# Minibinder edits against Escherichia coli acyl carrier protein

The target is an acyl carrier protein from Escherichia coli, a member of a family that carries acyl chains between biosynthetic enzymes. The site is a largely helical surface and an adjoining loop, with exposed hydrophobic side chains bordered by acidic ones.

Target sequence: MVNREIVMDYILSCLQDLVENGVEIKPDSDLVNDLGLESIKVMDLLMMLEYRFDISIPINILLDVKTPAQLMETLLPWLENK

Starting binder, 68 residues: SEDEVERAKEVGYKFYKSARKRAEKDPEEEKKYGPSFDEKFDDFLDEVEGSDDPEEALIDFAFDLRNP

The predicted pose of the binder on its target:
């Protein structure tokens, strides 16, 4: 069973690999404005999640997501429909 | 930059691998789209190498793969 806590923990872990050292990562941090991620890094995050949870997500949905919390909420329905 | 191009190639490969994995599980999708995914990836690698905007090239490629 995949729950919100597992999904959030993985998102934050992936962001530790993508975000510059010393930048604080919170569920409400803006991926671009607060964390400094470019579009390529955001897409890499998406692929890390798709690989980890074995899902396929439309790109247009993920390009509108701004925070880890929003990403988690967007992904949960896809994880339930797996 | 060269770092951006290399990142774009790595992420593009992940999108390509995802598309191929899905196609290989469904014989009808594999027949219809499989070889075209291989060609699209080759075209993407050529495009991103010569591109001033590797982010745009990657986004276009990803949409192409997800909406064949």
């Amino acid at each position: 069973m995949v729950n919100r806590e597992i999904v959030m923990d993985y998102i934050l872990s992936c962001l530790q690999d993508l975000v510059e050292n010393g930048v604080e990562i919170k569920p409400d941090s803006d991926l671009v404005n607060d964390l400094g991620l470019e579009s390529i890094k955001v897409m890499d995050l998406l692929m890390m999640l798709e690989y980890r949870f074995d899902i396929s997500i439309p790109i247009n949905i993920l390009l509108d997501v701004k925070t880890p919390a929003q990403l988690m909420e967007t992904l949960l329905p896809w994880l339930e429909n797996k | 930059s060269e770092d951006e191009v290399e990142r774009a190639k790595e992420v593009g490969y992940k999108f390509y691998k995802s598309a191929r994995k899905r196609a290989e599980k469904d014989p009808e999708e594999e027949k219809k789209y499989g070889p075209s995914f291989d060609e699209k990836f080759d075209d993407f690698l050529d495009e991103v190498e010569g591109s001033d905007d590797p982010e745009e090239a990657l986004i276009d490629f990803a949409f192409d793969l997800r909406n064949p």

All structures here are computed, and every verdict on binding comes from a prediction of the interface, with nothing measured.

The binder's first and third helices cover target Ile40, Met43, Met47 and Ile59, and form salt bridges with target Asp44, Glu50 and Asp54. Each round edits the binder and compares the result with the working design, the best so far.

## Round 1: p.Lys14Gly + p.Ile59Val + p.Arg66Trp

Binder Lys14 pairs with target Asp44 and lies against Met47, while binder Ile59 touches target Met43. Binder Arg66 pairs with target Glu50 and hydrogen-bonds to the Ile57 backbone.

The combination is predicted to be severely damaging and is dropped. No reliable pose emerges. Two salt bridges become impossible and glycine may loosen the helix, but the effects cannot be separated.

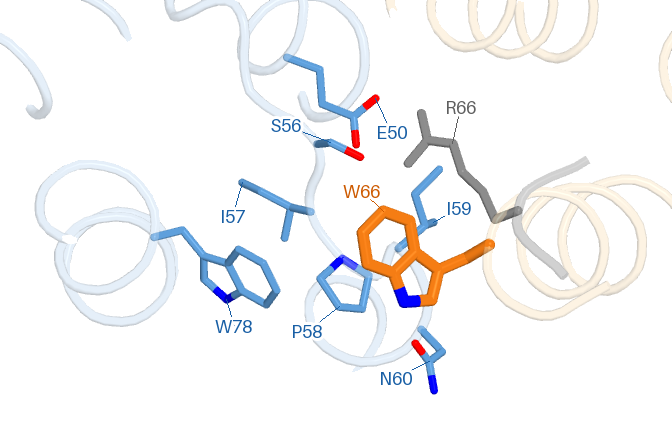
The p.Arg66Trp edit near target Glu50, Ile57 and Ile59, with the old side chain gray, the new one orange and target residues blue. These views use one predicted model apiece and draw its polar contacts as dashes; the discussion ignores those that don't recur across predictions.

## Round 2: p.Phe15Gln + p.Lys25Thr

Binder Phe15 rests on target Met43, Leu46, Met47 and Ile59, and binder Lys25 grazes target Asp54.

The modelled interface deteriorates sharply, leaving no dependable placement, and the starting design stays. A polar amide probably suits this hydrophobic patch poorly, though threonine may contribute.

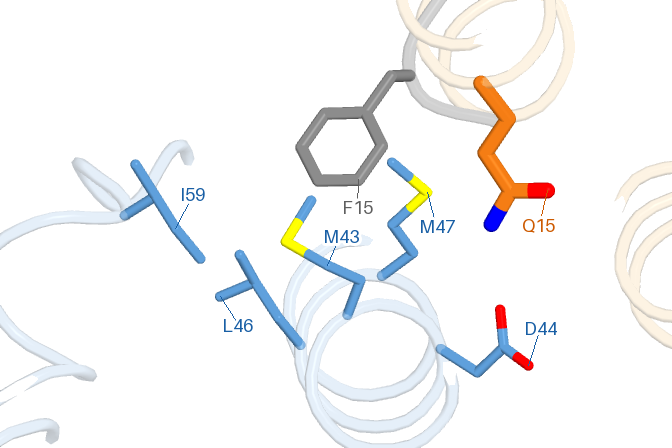
The p.Phe15Gln edit beside target Met43, Leu46, Met47 and Ile59.

## Round 3: p.Phe15Met + p.Phe63Leu

Binder Phe15 covers the patch around target Met43 and Met47, while binder Phe63 meets target Ile59, Asn60 and Leu63.

This pair is predicted to be highly damaging and is discarded. The binder's position becomes uncertain. Both replacements are hydrophobic, so shape may matter, at either position or both.

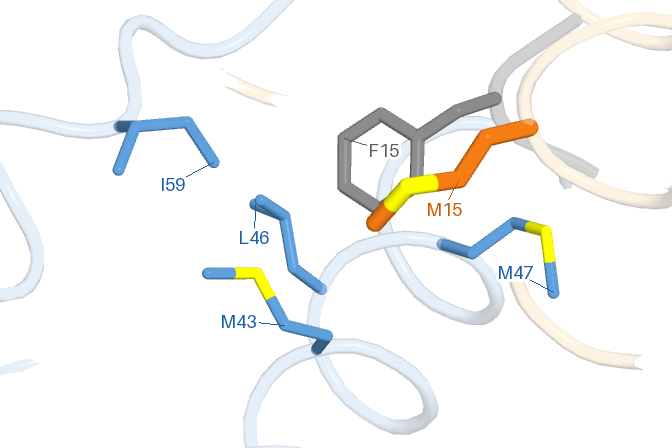
The p.Phe15Met edit with target Met43, Leu46, Met47 and Ile59.

## Round 4: p.Ala8Asn + p.Lys25Val

Binder Ala8 only brushes target Ile40, as binder Lys25 does target Asp54.

The modelled interface deteriorates greatly, with no credible pose, so neither edit is kept. Such light contacts do not explain the loss, though both new residues are poorer helix formers.

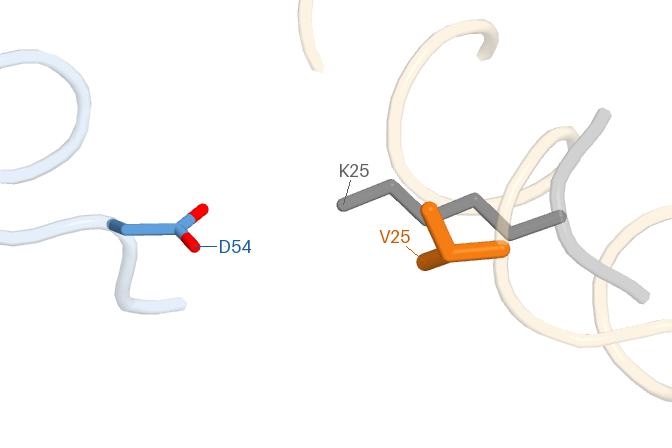
The p.Lys25Val edit near target Asp54, overlaid on the earlier pose.

## Round 5: p.Arg7Tyr + p.Ser18Asn + p.Lys21Arg

Binder Arg7 touches target Ile40 and pairs with Asp44. Binder Ser18 hardly reaches target Met47 and Glu50, and binder Lys21 pairs with target Asp54.

The set is predicted to be advantageous and becomes the working design. Binder Tyr7 lies against target Ile40, Lys41 and Asp44, hydrogen-bonding to the last. Binder Asn18 bonds to the target Met47 backbone. Binder Arg21 keeps the salt bridge, rests on target Tyr51 and bonds to its backbone. All three add contacts and may share the gain.

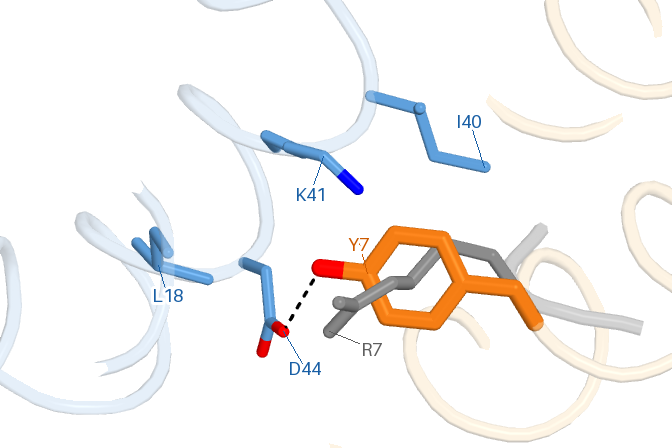
The p.Arg7Tyr edit beside target Ile40, Lys41 and Asp44.

## Round 6: p.Glu56Lys

Binder Glu56, in the third helix, has no lasting contact with the target.

The charge reversal is predicted to be tolerated, without gain, and is not adopted. Lysine makes no steady contact either, which probably explains the indifference.

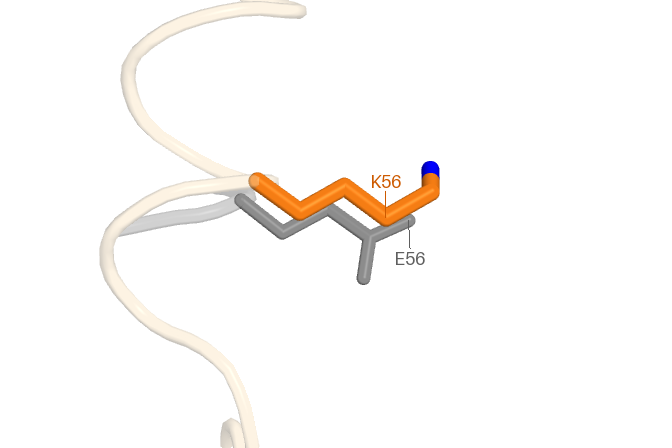
The p.Glu56Lys edit, with no target residue close enough to draw.

## Round 7: p.Lys14Tyr + p.Glu55Arg + p.Ala62Leu

Binder Lys14 engages target Asp44 and Met47, binder Glu55 hydrogen-bonds to target Ser39, and binder Ala62 touches target Ile59.

The modelled interface deteriorates drastically, and the working design stands. With no trustworthy pose, lost polar pairings and added bulk are both possible causes.

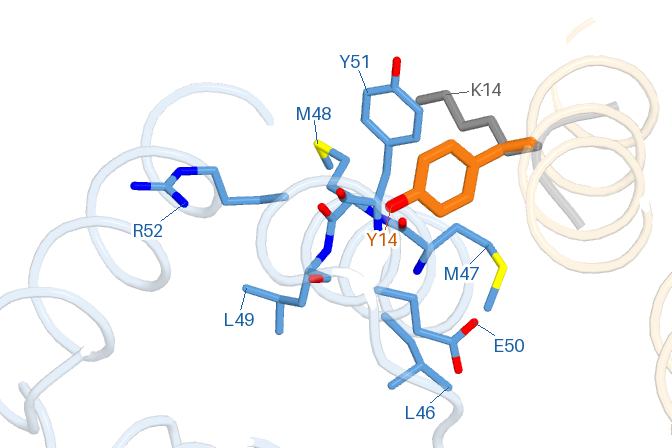
The p.Lys14Tyr edit near target Met47, Glu50 and Tyr51, overlaid on the earlier pose.

## Round 8: p.Arg21Glu

Binder Arg21 pairs with target Asp54 and holds Tyr51 through packing and a backbone hydrogen bond.

This edit is predicted to be damaging and is rejected. Binder Glu21 makes no stable contact, and binder Asn18 trades its bond to the target Met47 backbone for simple packing. Glutamate cannot donate arginine's hydrogen bonds and is probably repelled by target Asp54.

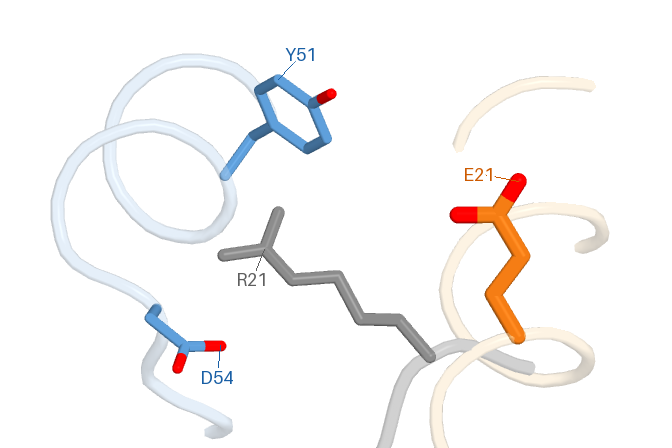
The p.Arg21Glu edit with target Tyr51 and Asp54.

## Round 9: p.Ile59Val + p.Ala62Leu

Binder Ile59 sits against target Met43, and binder Ala62 against target Ile59.

The modelled interface deteriorates, so both edits are set aside. Valine still reaches target Met43, but leucine only skims target Ile59, which also loses contact with binder Phe15. The larger residue at binder position 62 may disturb the fit, although it is not tested alone.

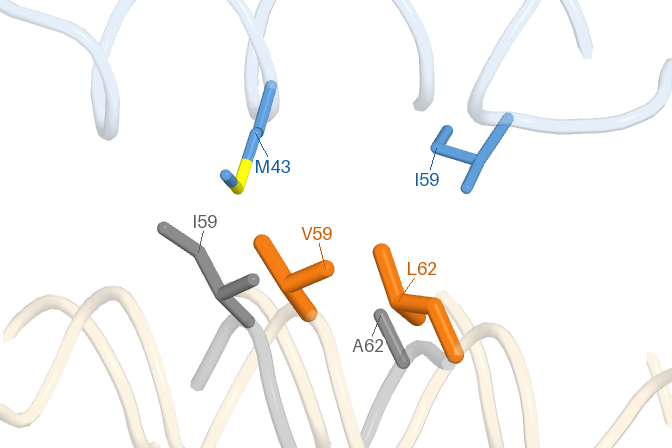
The p.Ala62Leu and p.Ile59Val edits facing target Met43 and Ile59.

## Round 10: p.Tyr7Thr

Binder Tyr7 spans target Ile40, Lys41 and Asp44, with a hydrogen bond to Asp44.

Threonine is predicted to be damaging, and tyrosine stays. Only the contact with target Ile40 survives. Threonine also carries a hydroxyl, but apparently lacks the reach and broad surface of the ring.

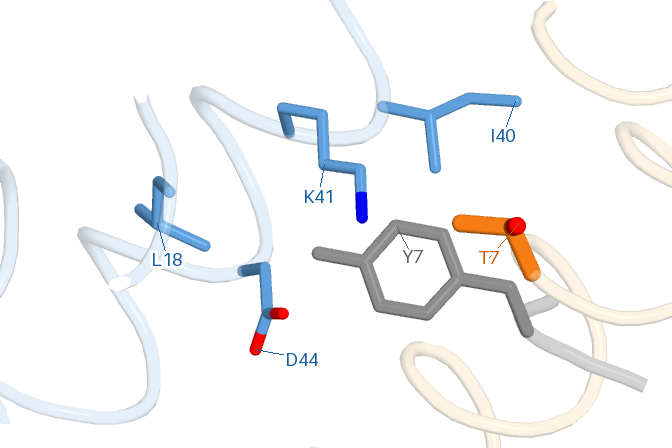
The p.Tyr7Thr edit near target Ile40, Lys41 and Asp44.

## Round 11: p.Phe15Ile + p.Arg66Gln

Binder Phe15 contacts target Met43, Met47 and Ile59. Binder Arg66 pairs with target Glu50, bonds to the Ile57 backbone and touches Ile59.

The modelled interface improves, and both edits enter the working design. Binder Ile15 touches only target Met47, while binder Gln66 gives up the salt bridge but bonds to the backbones of target Ile57 and Ile59. Binder Asn18 and Arg22 gain hydrogen bonds to target Glu50 and the Ile55 backbone, respectively. The smaller pair may let the binder settle closer.

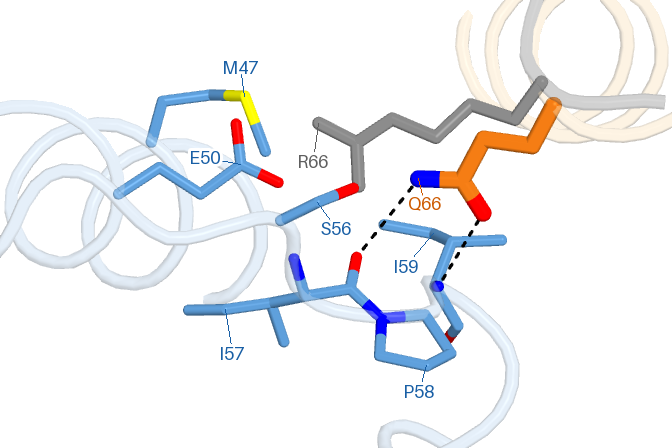
The p.Arg66Gln edit beside target Glu50, Ile57 and Ile59.

## Round 12: p.Arg22Tyr + p.Gln66Arg

Binder Arg22 pairs with target Asp54, bonds to the Asp54 and Ile55 backbones, and touches Ile55 and Ser56. Binder Gln66 bonds to the backbones of target Ile57 and Ile59.

Together the edits are predicted to be tolerated, and the working design is unchanged. Binder Tyr22 keeps only the packing, while binder Arg66 exchanges the backbone bonds for a salt bridge to target Glu50. Gains and losses may roughly cancel.

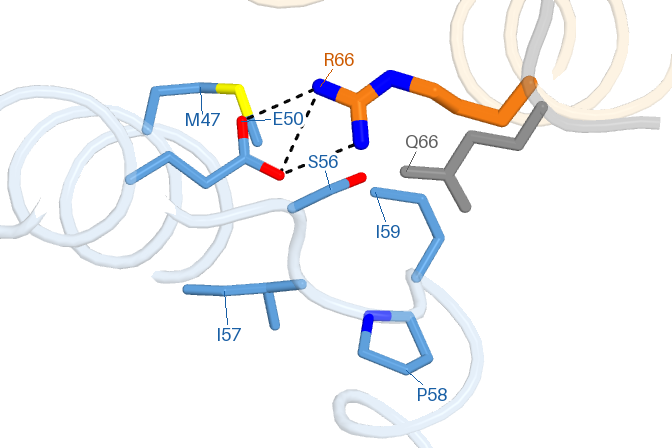
The p.Gln66Arg edit near target Glu50, Ile57 and Ile59.

## Round 13: p.Arg21Phe + p.Arg22Glu + p.Glu55Leu

Binder Arg21 and Arg22 both pair with target Asp54 and bond to nearby backbone. Binder Glu55 hydrogen-bonds to target Ser39 and touches Ile40.

The trio is predicted to be severely damaging and is abandoned. No convincing pose remains. Removing both arginines and placing an acid near target Asp54 is a likely cause, perhaps compounded by losing the bonds to Ser39.

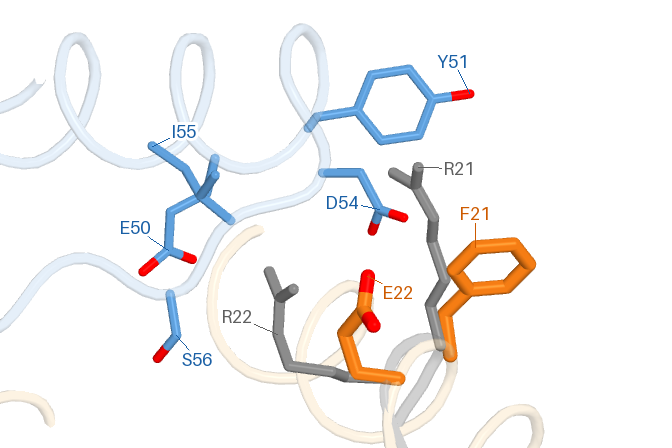
The p.Arg22Glu and p.Arg21Phe edits near target Tyr51, Asp54 and Ser56, overlaid on the earlier pose.

## Round 14: p.Glu55Lys + p.Leu58Tyr + p.Ala62Asp

Binder Glu55 bonds to target Ser39, binder Leu58 nestles against target Ile40 and Met43, and binder Ala62 meets target Ile59.

The modelled interface deteriorates steeply, and nothing is carried forward. The binder cannot be placed reliably. Crowding at its position 58, a charge against hydrophobic surface at 62 and lost hydrogen bonds at 55 could each contribute.

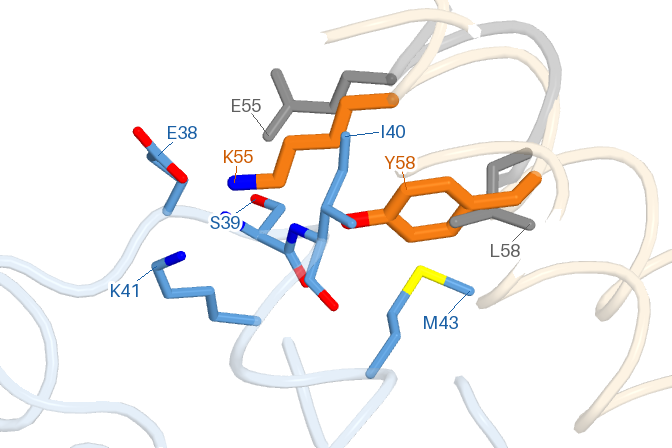
The p.Glu55Lys and p.Leu58Tyr edits near target Ser39, Ile40 and Met43, overlaid on the earlier pose.

## Round 15: p.Ser36Lys

Binder Ser36, in the second helix, makes no persistent target contact.

Lysine is predicted to be advantageous and joins the working design. It makes no persistent contact either, so the contacts leave the gain unexplained.

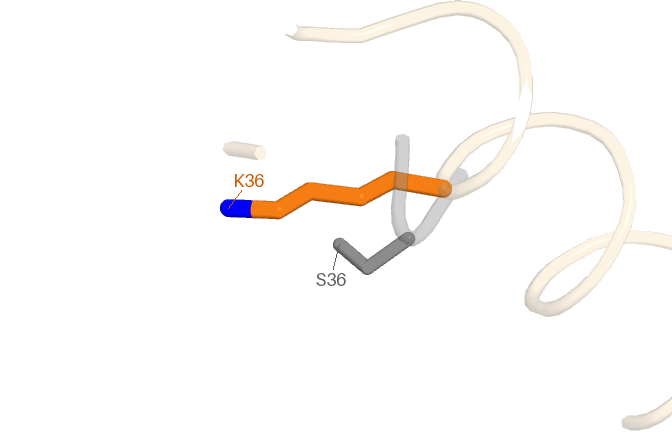
The p.Ser36Lys edit, with no target residue within drawing range.

## Round 16: p.Lys25Arg + p.Leu65Ile

Binder Lys25 now pairs with target Asp54, while binder Leu65 has no steady target partner.

The modelled interface improves, and both edits are retained. Binder Arg25 keeps the salt bridge, binder Ile65 remains without a partner, and binder Arg21 gains a bond to the target Glu50 backbone. Arginine's broader charged group may seat this end better, but an indirect effect of isoleucine is also possible.

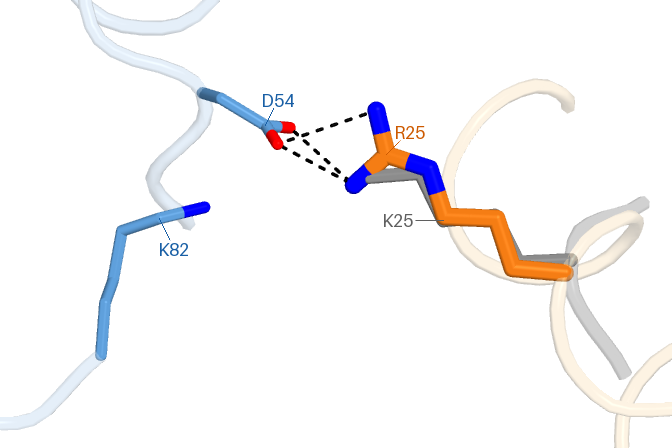
The p.Lys25Arg edit with target Asp54 and Lys82.

## Round 17: p.Gly50Lys + p.Ala62Phe

Binder Gly50, in the second helix, has no regular target contact, and binder Ala62 now rests on target Met43.

The pair is predicted to be damaging and is not kept. Lysine finds no partner, while phenylalanine reaches target Met43, Met47 and Ile59. Binder Glu4, Ile15 and Phe63 lose their contacts with target Ile40, Met43 and Asn60, respectively, suggesting that the ring shifts the binder.

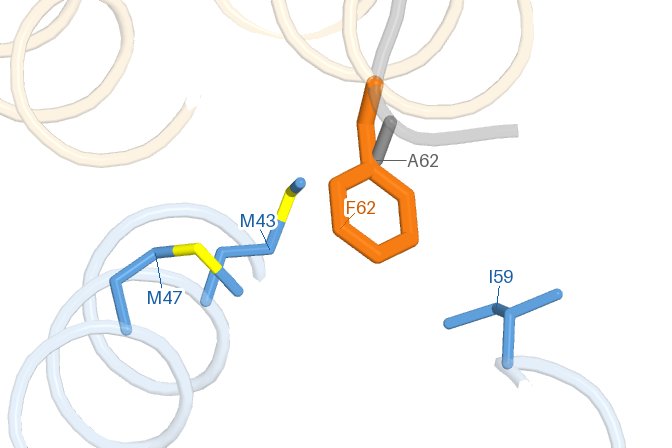
The p.Ala62Phe edit among target Met43, Met47 and Ile59.

## Round 18: p.Ala62Phe

Binder Ala62, whose methyl group touches target Met43, is here replaced on its own.

The modelled interface deteriorates, and alanine stays. The same contacts appear and disappear as in round 17, so phenylalanine alone is enough to do harm. It probably acts as a wedge, gaining contacts at its neighbours' expense.

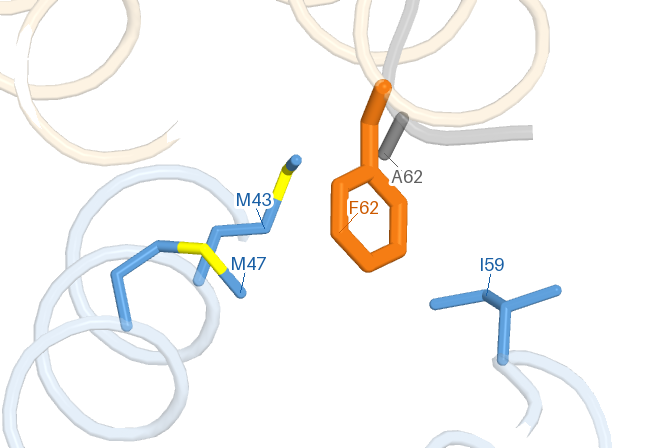
The p.Ala62Phe edit alone, with target Met43, Met47 and Ile59.

## Round 19: p.Asn18Leu + p.Arg25Lys + p.Gln66Glu

Binder Asn18 bonds to the target Met47 backbone and touches Tyr51, and binder Arg25 pairs with target Asp54. Binder Gln66 bonds to the backbones of target Ile57 and Ile59.

These edits are predicted to be damaging and are dropped. Leucine lies against target Met47 and Tyr51 without a hydrogen bond, lysine keeps the salt bridge, and glutamate loses the bond to target Ile57. Binder Arg21 also releases the target Glu50 backbone. The lost backbone bonds plausibly account for the decline.

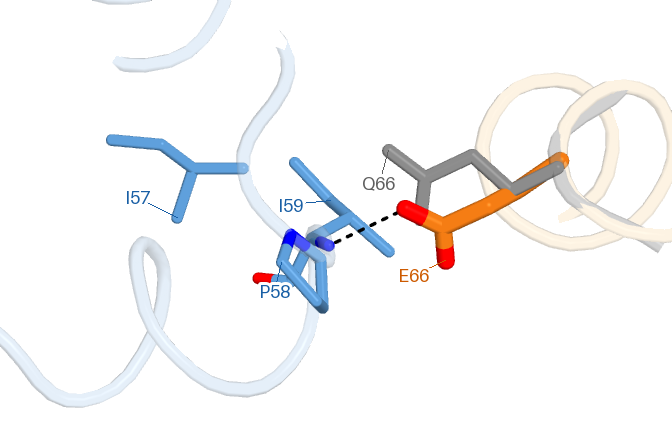
The p.Gln66Glu edit beside target Ile57, Pro58 and Ile59.

## The resulting design

The best design overall is that of round 16, carrying p.Arg7Tyr + p.Phe15Ile + p.Ser18Asn + p.Lys21Arg + p.Lys25Arg + p.Ser36Lys + p.Leu65Ile + p.Arg66Gln. Its interface is predicted with confidence and is far better than the starting one in the model.

Final sequence: SEDEVEYAKEVGYKIYKNARRRAERDPEEEKKYGPKFDEKFDDFLDEVEGSDDPEEALIDFAFDIQNP

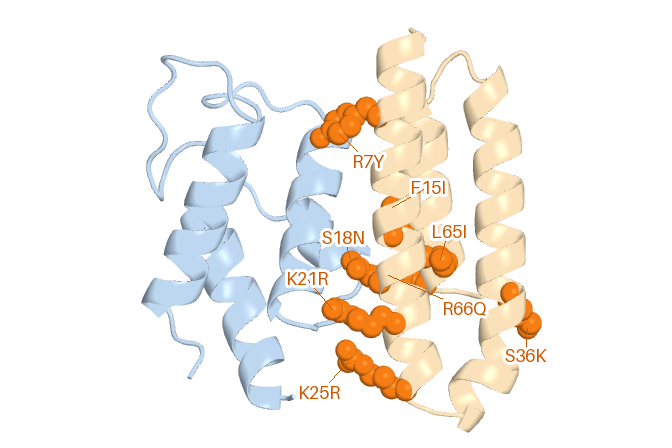
The final complex, target pale blue and binder pale orange, with side chains that differ from the start as orange spheres.

## What this target wants from a binder

The predictions favor closely fitted hydrophobic side chains over target Ile40, Met43 and Met47, supplied by binder Val11, Ile15, Leu58 and a small Ala62. Binder Phe63 covers target Ile59, Asn60 and Leu63.

Around this core, they favor a long aromatic hydrogen-bond donor at binder position 7 and positive charge facing target Asp54, especially binder Arg21, supported by Arg25. Amides at binder positions 18 and 66 suit the exposed target backbone, although the latter is not clearly better than arginine. Binder Lys14, opposite target Asp44, and binder Glu55, beside target Ser39, appear worth keeping, though they are only ever edited in combinations. Binder Lys36 helps in the model for no visible reason.

The predictions argue against an acid facing target Asp54, a short side chain at binder position 7 and bulk at binder position 62, where extra contact comes at a cost to the surrounding fit.